Q: The target is the bacterial putative N-acetyltransferase YsnE.

Target sequence: MLHYLRTTSSHSDFVALVRLLDADLKLRDGDDHAFYNQFNSIANIRHALLAYQGDTPVGCGALKAYDEQTLELKRMYVRPEYRRQGIARGLLSELERWAQELGYRQLILETGQAQPEAIALYRHSGWQLIPNYGQYAGVTNSVCMQKLLQP

Starting nanobody sequence: EVQLVESGGGLVQPGGSLTLSCAASGFTFSRYIMAWYRQAPGKKRELVAGINSDGITKYADSVKGRFTISRDNAKNSVYLQMNSLRAEDTAVYYCAARLEDYNYPAAGVRYWGQGTLVTVSS

Predicted starting complex, target first:
């Protein structure tokens, strides 16, 4: 039975899924991955979401404050053997609902141009392309998207 | 146009000191991890030190205790203070900018400088 749990980055299943996400990304850091990973702390993520199939954690996502009215969607991941079963769409829907309950006006995200399935998921979920924001300004292979939330 | 411009390299005796500077422009400097890499002749480029947007620093074991990285976000600059220099520190030193938070496999150092030569010679 598919079930979602709202939690924080202290939950061990969230930590484990984020480690799998980091491995899947195959960052171009190479030998430097361990060094740079020291900066990628997930400490103080207060809005983390887990997806469970029965007792098995199968996916995650998180919301990170960007400004007073905006949350960033972060750490979206579904284990490979559970993909294409609507789990990512369900995580996205629950995170959007949670952001609205918290009183935020909008969500933003960044992904890569080489992530067409992720881009398609967001487009089909009502997200729209926006100019690249923050640290992604001027990064030509980044795609930034936004979803406005109902008050 | 993004630019990273290193300066401060030169010839120094073993045990001496140098300060490298890197002036950055064309991107949101304050949100990047800034790093120093070096490449000795015939060797691959290696990471020496890094500093994140919050000012947290990390060092390769080979330079820990001798090198100090710092940044000045108002001047869009990153620095490497190198003390107790040794012959094995001889290399071209590169300033690098890496996105602090990436969500796709092509992540890594986004921008590289041209390099500045440090020669440690007795």
């Amino acid at each position: 039975m598919l079930h979602y749990l709202r939690t924080t980055s202290s939950h061990s299943d969230f930590v484990a899924l984020v480690r799998l996400l980091d491995a899947d990304l195959k960052l171009r850091d190479g030998d430097d991955h361990a060094f740079y990973n020291q900066f990628n702390s997930i400490a103080n993520i207060r809005h983390a979401l887990l997806a469970y199939q029965g007792d098995t954690p199968v996916g995650c996502g998180a919301l990170k404050a960007y400004d007073e009215q905006t949350l960033e969607l972060k750490r979206m991941y579904v284990r490979p053997e559970y993909r294409r079963q609507g789990i990512a769409r369900g995580l996205l829907s629950e995170l959007e609902r949670w952001a609205q309950e918290l009183g935020y006006r909008q969500l933003i995200l960044e992904t890569g141009q080489a992530q067409p399935e992720a881009i398609a998921l967001y487009r089909h979920s009502g997200w729209q392309l926006i100019p690249n924001y923050g640290q992604y300004a001027g990064v030509t292979n980044s795609v930034c998207m936004q979803k406005l939330l109902q008050p | 146009e993004v630019q990273l411009v290193e300066s401060g390299g030169g010839l120094v005796q073993p045990g001496g000191s140098l300060t490298l500077s890197c002036a950055a422009s064309g991107f949101t400097f304050s949100r990047y991890i800034m790093a120093w890499y070096r490449q000795a002749p015939g060797k691959k480029r290696e990471l020496v030190a890094g500093i994140n947007s919050d000012g947290i620093t990390k060092y390769a074991d080979s330079v820990k205790g001798r090198f100090t990285i710092s940044r000045d976000n108002a001047k869009n600059s990153v620095y490497l203070q190198m003390n107790s220099l040794r012959a094995e520190d001889t290399a071209v030193y590169y300033c690098a900018a890496r996105l602090e938070d990436y969500n796709y496999p092509a992540a890594g150092v986004r921008y590289w400088g041209q390099g500045t030569l440090v020669t440690v010679s007795s």

A: Every structure and outcome here is a computed prediction of the interface, untested by experiment.

Q: How does the nanobody fare with p.Ile33Phe + p.Arg98Trp?

A: It ranks far lower than the starting design, which remains the incumbent. Ile33 in CDR1 rests against target Tyr36 and Phe39, while Arg98 in CDR3 forms a salt bridge with target Asp29 and also meets Tyr36. Tryptophan cannot keep that charge pair, and both rings may crowd the site. With no reliable pose for the variant, the cause stays open.

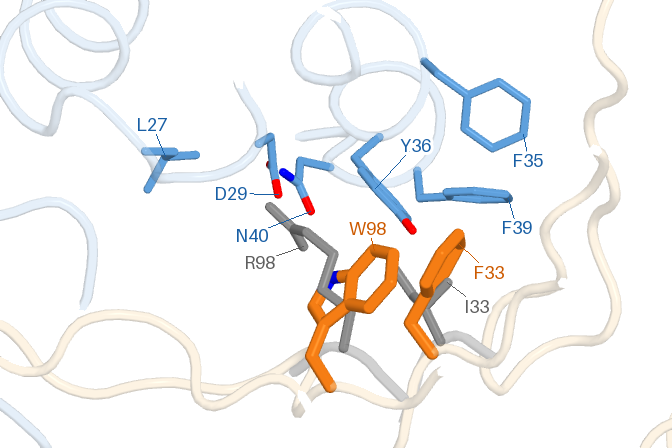
The p.Ile33Phe + p.Arg98Trp variant is laid onto the earlier pose near target Asp29, Tyr36 and Phe39, with old side chains gray, new ones orange and target residues blue. Only one of the repeated predictions is pictured each time, with dashes for its possible hydrogen bonds; a bond that most other predictions lack is treated as absent in the text.

Q: What about p.Gly50Ile + p.Tyr111Ile?

A: That design is far less likely to bind, by the model, and cannot be placed with confidence. Gly50 in CDR2 just grazes target Phe35 and Phe39, as Tyr111 in CDR3 does target Gly138. A branched side chain may not fit where glycine sits, but the two changes cannot be separated.

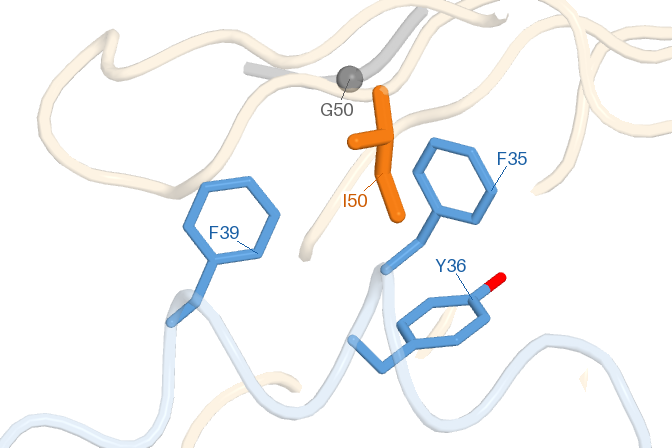
The p.Gly50Ile change appears with target Phe35, Tyr36 and Phe39.

Q: What does p.Arg31Leu do?

A: It is expected to enhance affinity, and this design becomes the incumbent. Both side chains at this CDR1 position lie against the target loop at Gly134 and Gln135. Since the partners are the same, the gain may come from covering them with a compact, uncharged group that sheds water more easily.

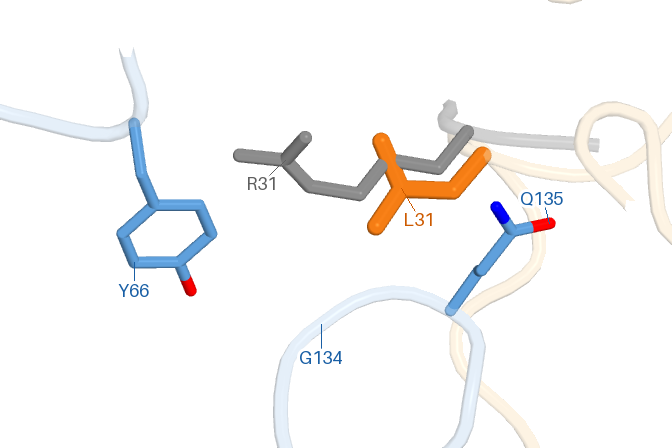
The p.Arg31Leu change is shown beside target Tyr66, Gly134 and Gln135.

Q: And p.Gly50Thr?

A: The design ranks far lower, and no trustworthy pose emerges. This time the change at binder position 50 stands alone. Even threonine is poorly tolerated, which suggests that glycine leaves needed room near target Phe35 and Phe39, or permits a backbone shape that branched residues resist.

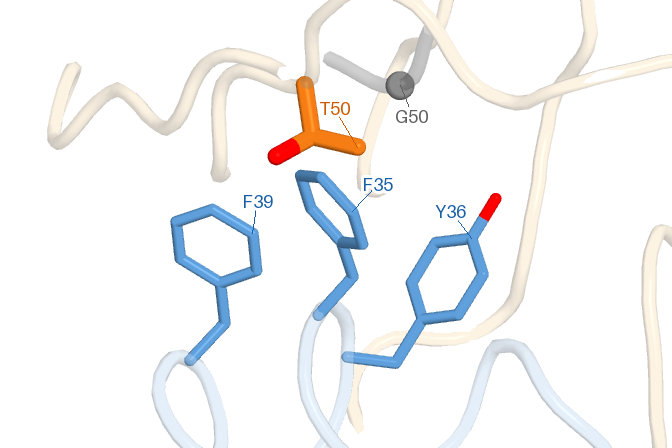
Target Phe35, Tyr36 and Phe39 are drawn around p.Gly50Thr.

Q: How does p.Ile33Val + p.Tyr59Met compare?

A: It is expected to be a weaker binder. Val33 still meets target Tyr36 and Phe39, and Met59 in CDR2 skims target Phe35 as tyrosine does. Valine is one carbon smaller and may fill the space less well, though neither change is isolated. Elsewhere, binder Asn103 loses its hydrogen bond to target Glu110.

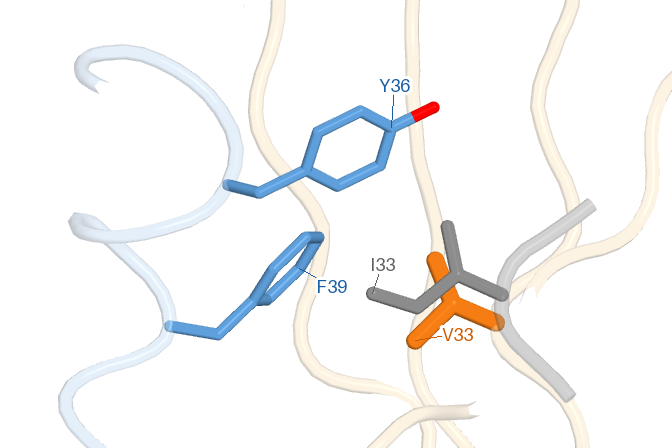
The p.Ile33Val change appears with target Tyr36 and Phe39.

Q: What happens with p.Leu31Lys?

A: This is expected to reduce affinity. Lysine keeps leucine's contact with target Gln135 but not Gly134, consistent with a preference for an uncharged side chain. CDR3 contacts shift too: binder Asp101 gains a salt bridge to target Lys64, and Tyr104 replaces Asn103 in hydrogen bonding to target Glu110.

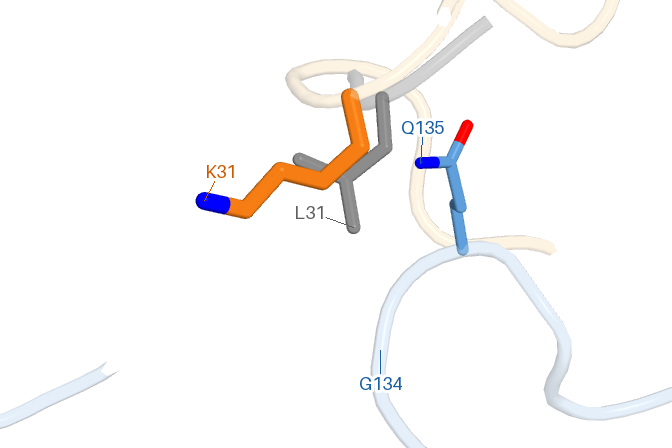
Target Gly134 and Gln135 are shown with p.Leu31Lys.

Q: What about p.Pro105Trp?

A: It ranks lower. In CDR3, tryptophan retains proline's contact with target Leu25 and also reaches Thr111 and Gly112. However, binder Tyr104 loses contact with target Thr111 and Gln115, and binder Asn103 loses its bond to target Glu110. The large ring seems to gain ground at its neighbors' expense.

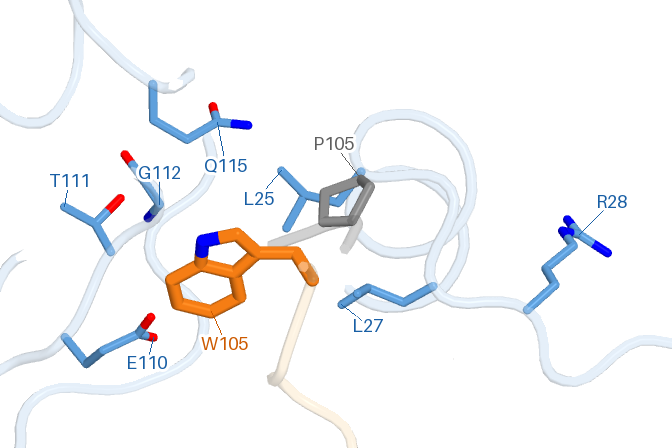
The p.Pro105Trp change is drawn with target residues including Leu25, Thr111, Gly112 and Gln115.

Q: How does p.Ala35Gln + p.Tyr102Leu fare?

A: By the model, it is far less likely to bind, and its placement is uncertain. In the incumbent, Ala35 in CDR1 lightly touches target Tyr36, and Tyr102 in CDR3 leans on target Arg28. Glutamine may be too large, or leucine a poor substitute for a ring beside arginine, or both.

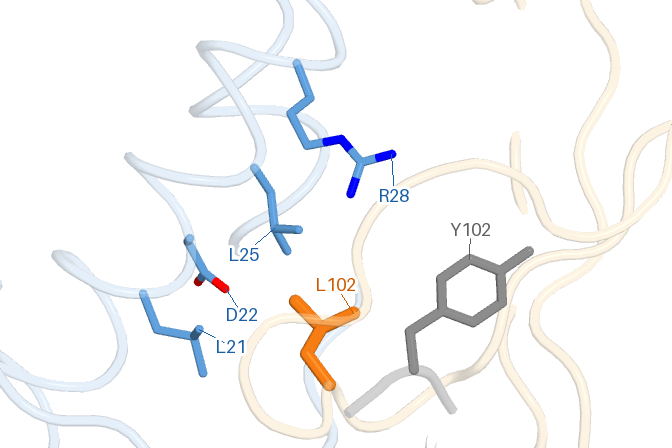
The p.Tyr102Leu change appears near target Leu21, Asp22, Leu25 and Arg28.

Q: And p.Tyr102Glu?

A: It is expected to be a much weaker binder. Glutamate could in principle pair with target Arg28, which the tyrosine lies against, yet no dependable pose results. Position 102 may need a ring more than it needs an opposite charge.

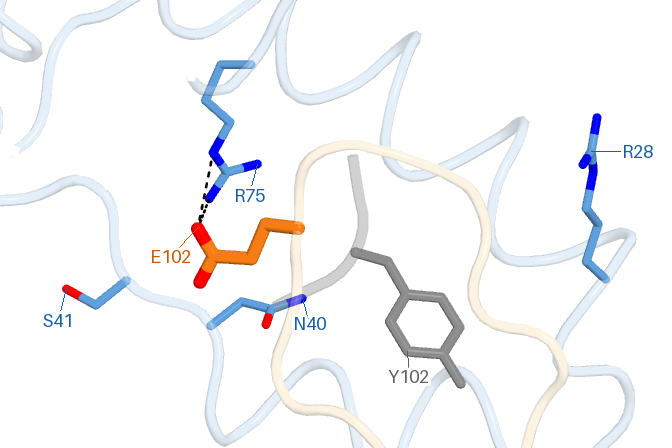
Target Arg28, Asn40, Ser41 and Arg75 are drawn with p.Tyr102Glu.

Q: What does p.Tyr111Phe do?

A: The design ranks lower. With or without its hydroxyl, the ring only brushes target Gly138 and Val139, so local contacts do not explain the drop. Binder Pro105 does lose contact with target Leu25, which may reflect an indirect effect on CDR3's shape.

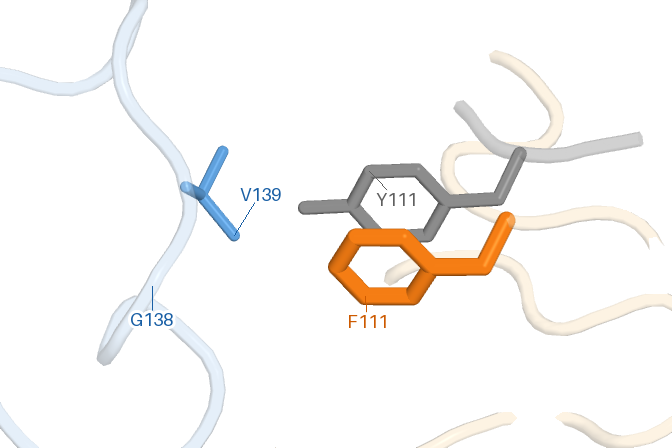
The p.Tyr111Phe change is shown beside target Gly138 and Val139.

Q: What about p.Leu31Glu?

A: That change is expected to reduce affinity. Glutamate keeps the contacts with target Gly134 and Gln135 and adds a hydrogen bond to the latter's backbone. Binder Asn103 and Pro105 gain contact with target Lys74 and Arg28, respectively, while Asn103 loses its bond to target Glu110. The additions may not repay the cost of partly burying a charge.

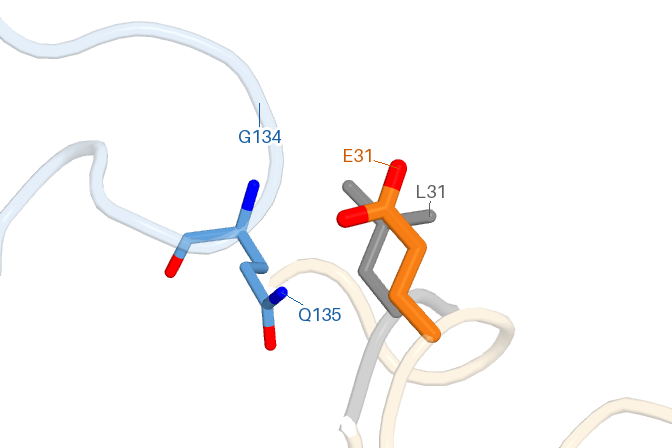
The p.Leu31Glu change appears with target Gly134 and Gln135.

Q: How does p.Tyr32Leu + p.Arg98Trp compare?

A: It ranks far lower, with no credible pose. Tyr32 in CDR1 lies against target Gln135 and hydrogen bonds to its backbone. Arg98 pairs with target Asp29 and contacts Tyr36, despite the target's like-charged Arg28 nearby. The new side chains can supply neither polar interaction, though each one's share of the loss is unknown.

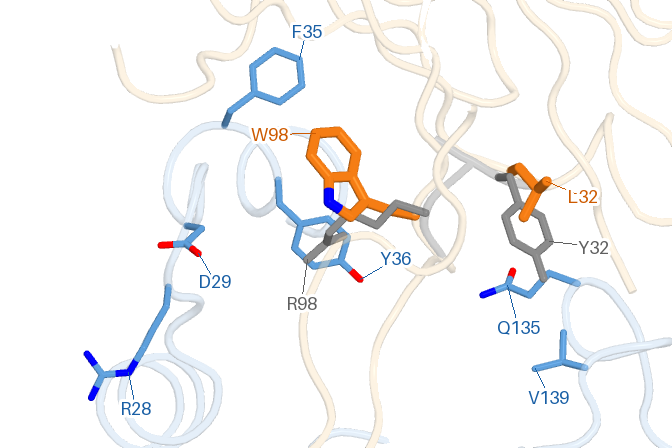
The p.Tyr32Leu + p.Arg98Trp changes are drawn with target residues including Arg28, Asp29, Tyr36 and Gln135.

Q: What happens with p.Thr28Pro + p.Tyr102His?

A: The design is more likely to bind, by the model, and both changes join Leu31 in the incumbent. In CDR1, Pro28 gives up threonine's hydrogen bond to the target Gly134 backbone and only skims that loop. His102 trades tyrosine's packing against target Arg28 for a backbone hydrogen bond to it, and binder Asn103 gains a backbone bond to target Glu110. Proline may stiffen CDR1 while histidine preserves a ring, but neither can be credited alone.

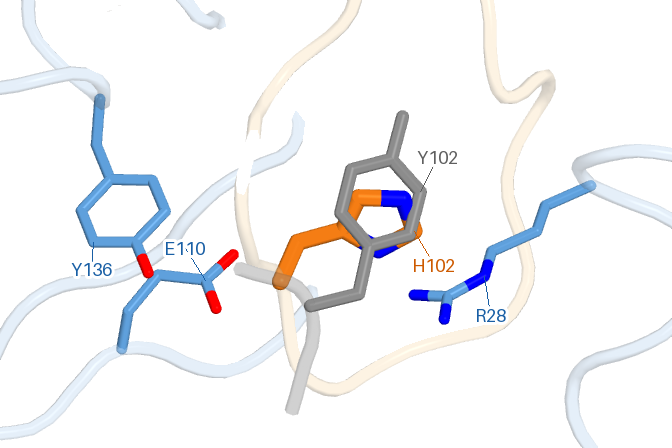
The p.Tyr102His change is shown with target Arg28, Glu110 and Tyr136.

Q: And p.Tyr104Ser?

A: It is expected to be a stronger binder and becomes the incumbent. Tyr104 in CDR3 spreads over target Glu110, Thr111, Gly112, Gln115, Asn141 and Ser142, hydrogen bonding to the last. Serine instead bonds to Glu110. Binder Leu99 and Asp101 gain contact with target Tyr136, so the smaller residue may let the loop settle differently. There are costs: Asp101 nears the like-charged target Glu110, binder Asn103 loses its bonds to that residue, and binder Pro105 leaves target Leu25.

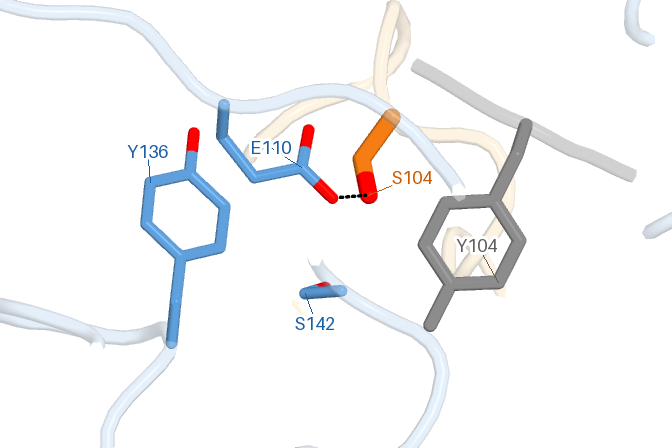
For p.Tyr104Ser, the old binder is laid onto the new pose beside target Glu110, Tyr136 and Ser142.

Q: What about p.Ser104Asn + p.Pro105Arg?

A: Together they are expected to reduce affinity greatly. Asn104 exchanges the bond to target Glu110 for bonds to Arg28 and Asn141. Arg105 gives up proline's packing against target Thr111, Gly112 and Gln115, forming a salt bridge with Asp24 but lying against the positive Arg28. Binder Leu99 and His102 also lose target Tyr36's neighbor Phe39 and Tyr136 between them, with Leu99 leaving Tyr136. The new polar contacts apparently cannot replace the lost packing.

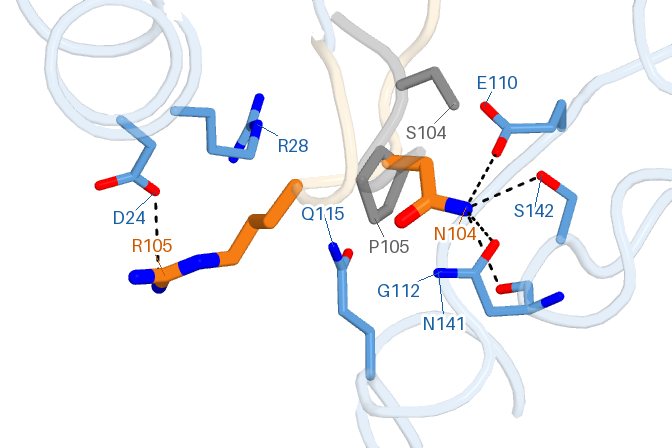
The p.Ser104Asn + p.Pro105Arg changes appear with target residues including Asp24, Arg28, Glu110 and Asn141.

Q: How does p.Tyr59Phe + p.Leu99Thr fare?

A: It ranks far lower. Position 59 grazes target Phe35 either way. Leu99 in CDR3 sits against target Gln135 and Tyr136, whereas threonine hardly reaches Gln135. Binder His102 also loses target Phe39, and binder Asn103 loses target Arg75. Reduced hydrophobic packing at 99 is a plausible cause, though it is not isolated.

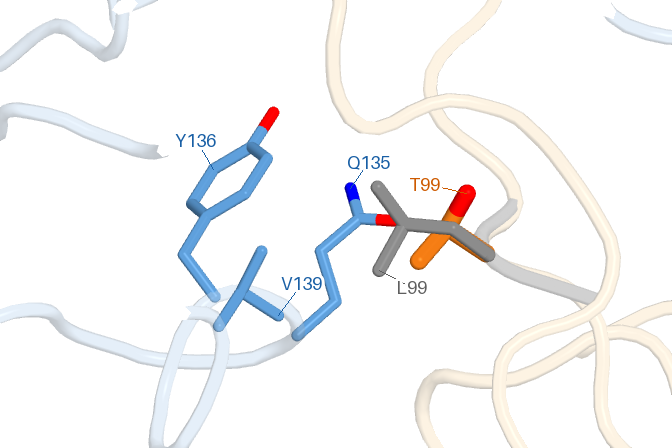
Target Gln135, Tyr136 and Val139 are drawn around p.Leu99Thr.

Q: What does p.Leu31Asp do?

A: The model makes this design far less likely to bind. Aspartate contacts target Gln135 but loses Gly134, and binder His102 comes away from target Phe39. Arginine, lysine, glutamate and aspartate all trail leucine here, suggesting that charge of either sign suits this spot poorly.

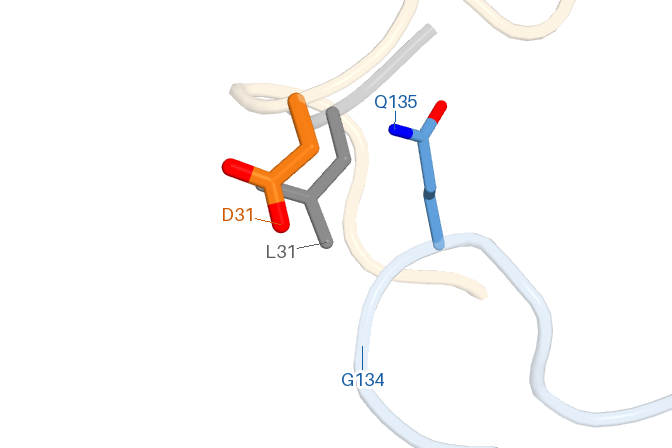
The p.Leu31Asp change is shown beside target Gly134 and Gln135.

Q: And p.Glu100Ala?

A: It ranks about the same, so the incumbent keeps Glu100. This CDR3 residue hydrogen bonds to target Gln135 through its own backbone, and alanine does likewise. The acidic side chain appears to contribute little.

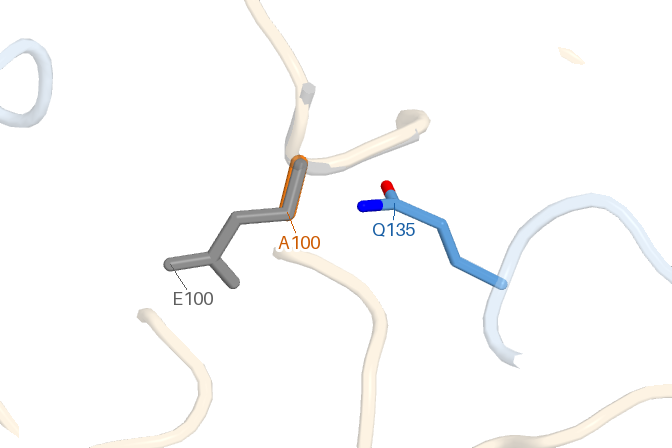
The p.Glu100Ala change appears with target Gln135.

Q: Which design ranks highest overall?

A: The one carrying p.Thr28Pro + p.Arg31Leu + p.Tyr102His + p.Tyr104Ser, which is expected to be a much stronger binder than the start and has a confidently predicted interface.

Its sequence: EVQLVESGGGLVQPGGSLTLSCAASGFPFSLYIMAWYRQAPGKKRELVAGINSDGITKYADSVKGRFTISRDNAKNSVYLQMNSLRAEDTAVYYCAARLEDHNSPAAGVRYWGQGTLVTVSS

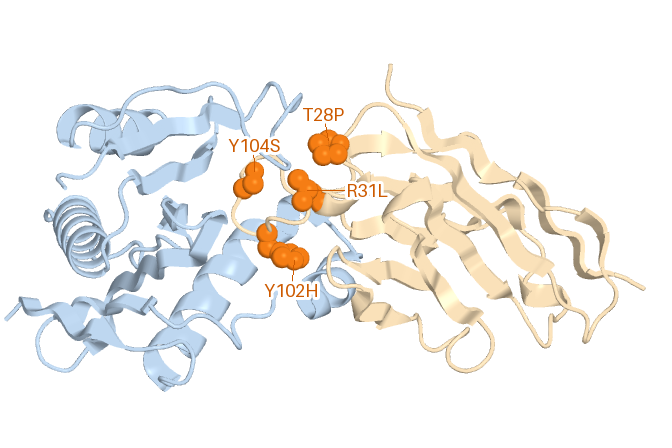
The whole final complex shows the target in pale blue and the binder in pale orange, with side chains that differ from the start as orange spheres.

Q: What does this target want from a binder?

A: The predictions favor covering target Phe35, Tyr36 and Phe39 with binder Ile33, Tyr37, Leu47, Asn52 and Lys58, while keeping glycine at 50. Salt bridges join binder Arg98, Lys44 and Asp101 to target Asp29, Asp31 and Lys74, respectively, though none is probed alone. Along the target loop from Gly134 to Tyr136, the favored design has uncharged Leu31, aromatic Tyr32 and hydrophobic Leu99, with position 100 contributing its backbone.

Further along CDR3, the predictions favor a ring at 102, where histidine finally rests against target Leu25, Phe39 and Asn40. Binder Asn103 bonds to target Arg75, followed by a small polar residue at 104 and proline at 105. They disfavor charge at 31, branched residues at 50, glutamate at 102, bulk at 105 and removing the hydroxyl of binder Tyr111. Added contacts offer little when they displace packing elsewhere.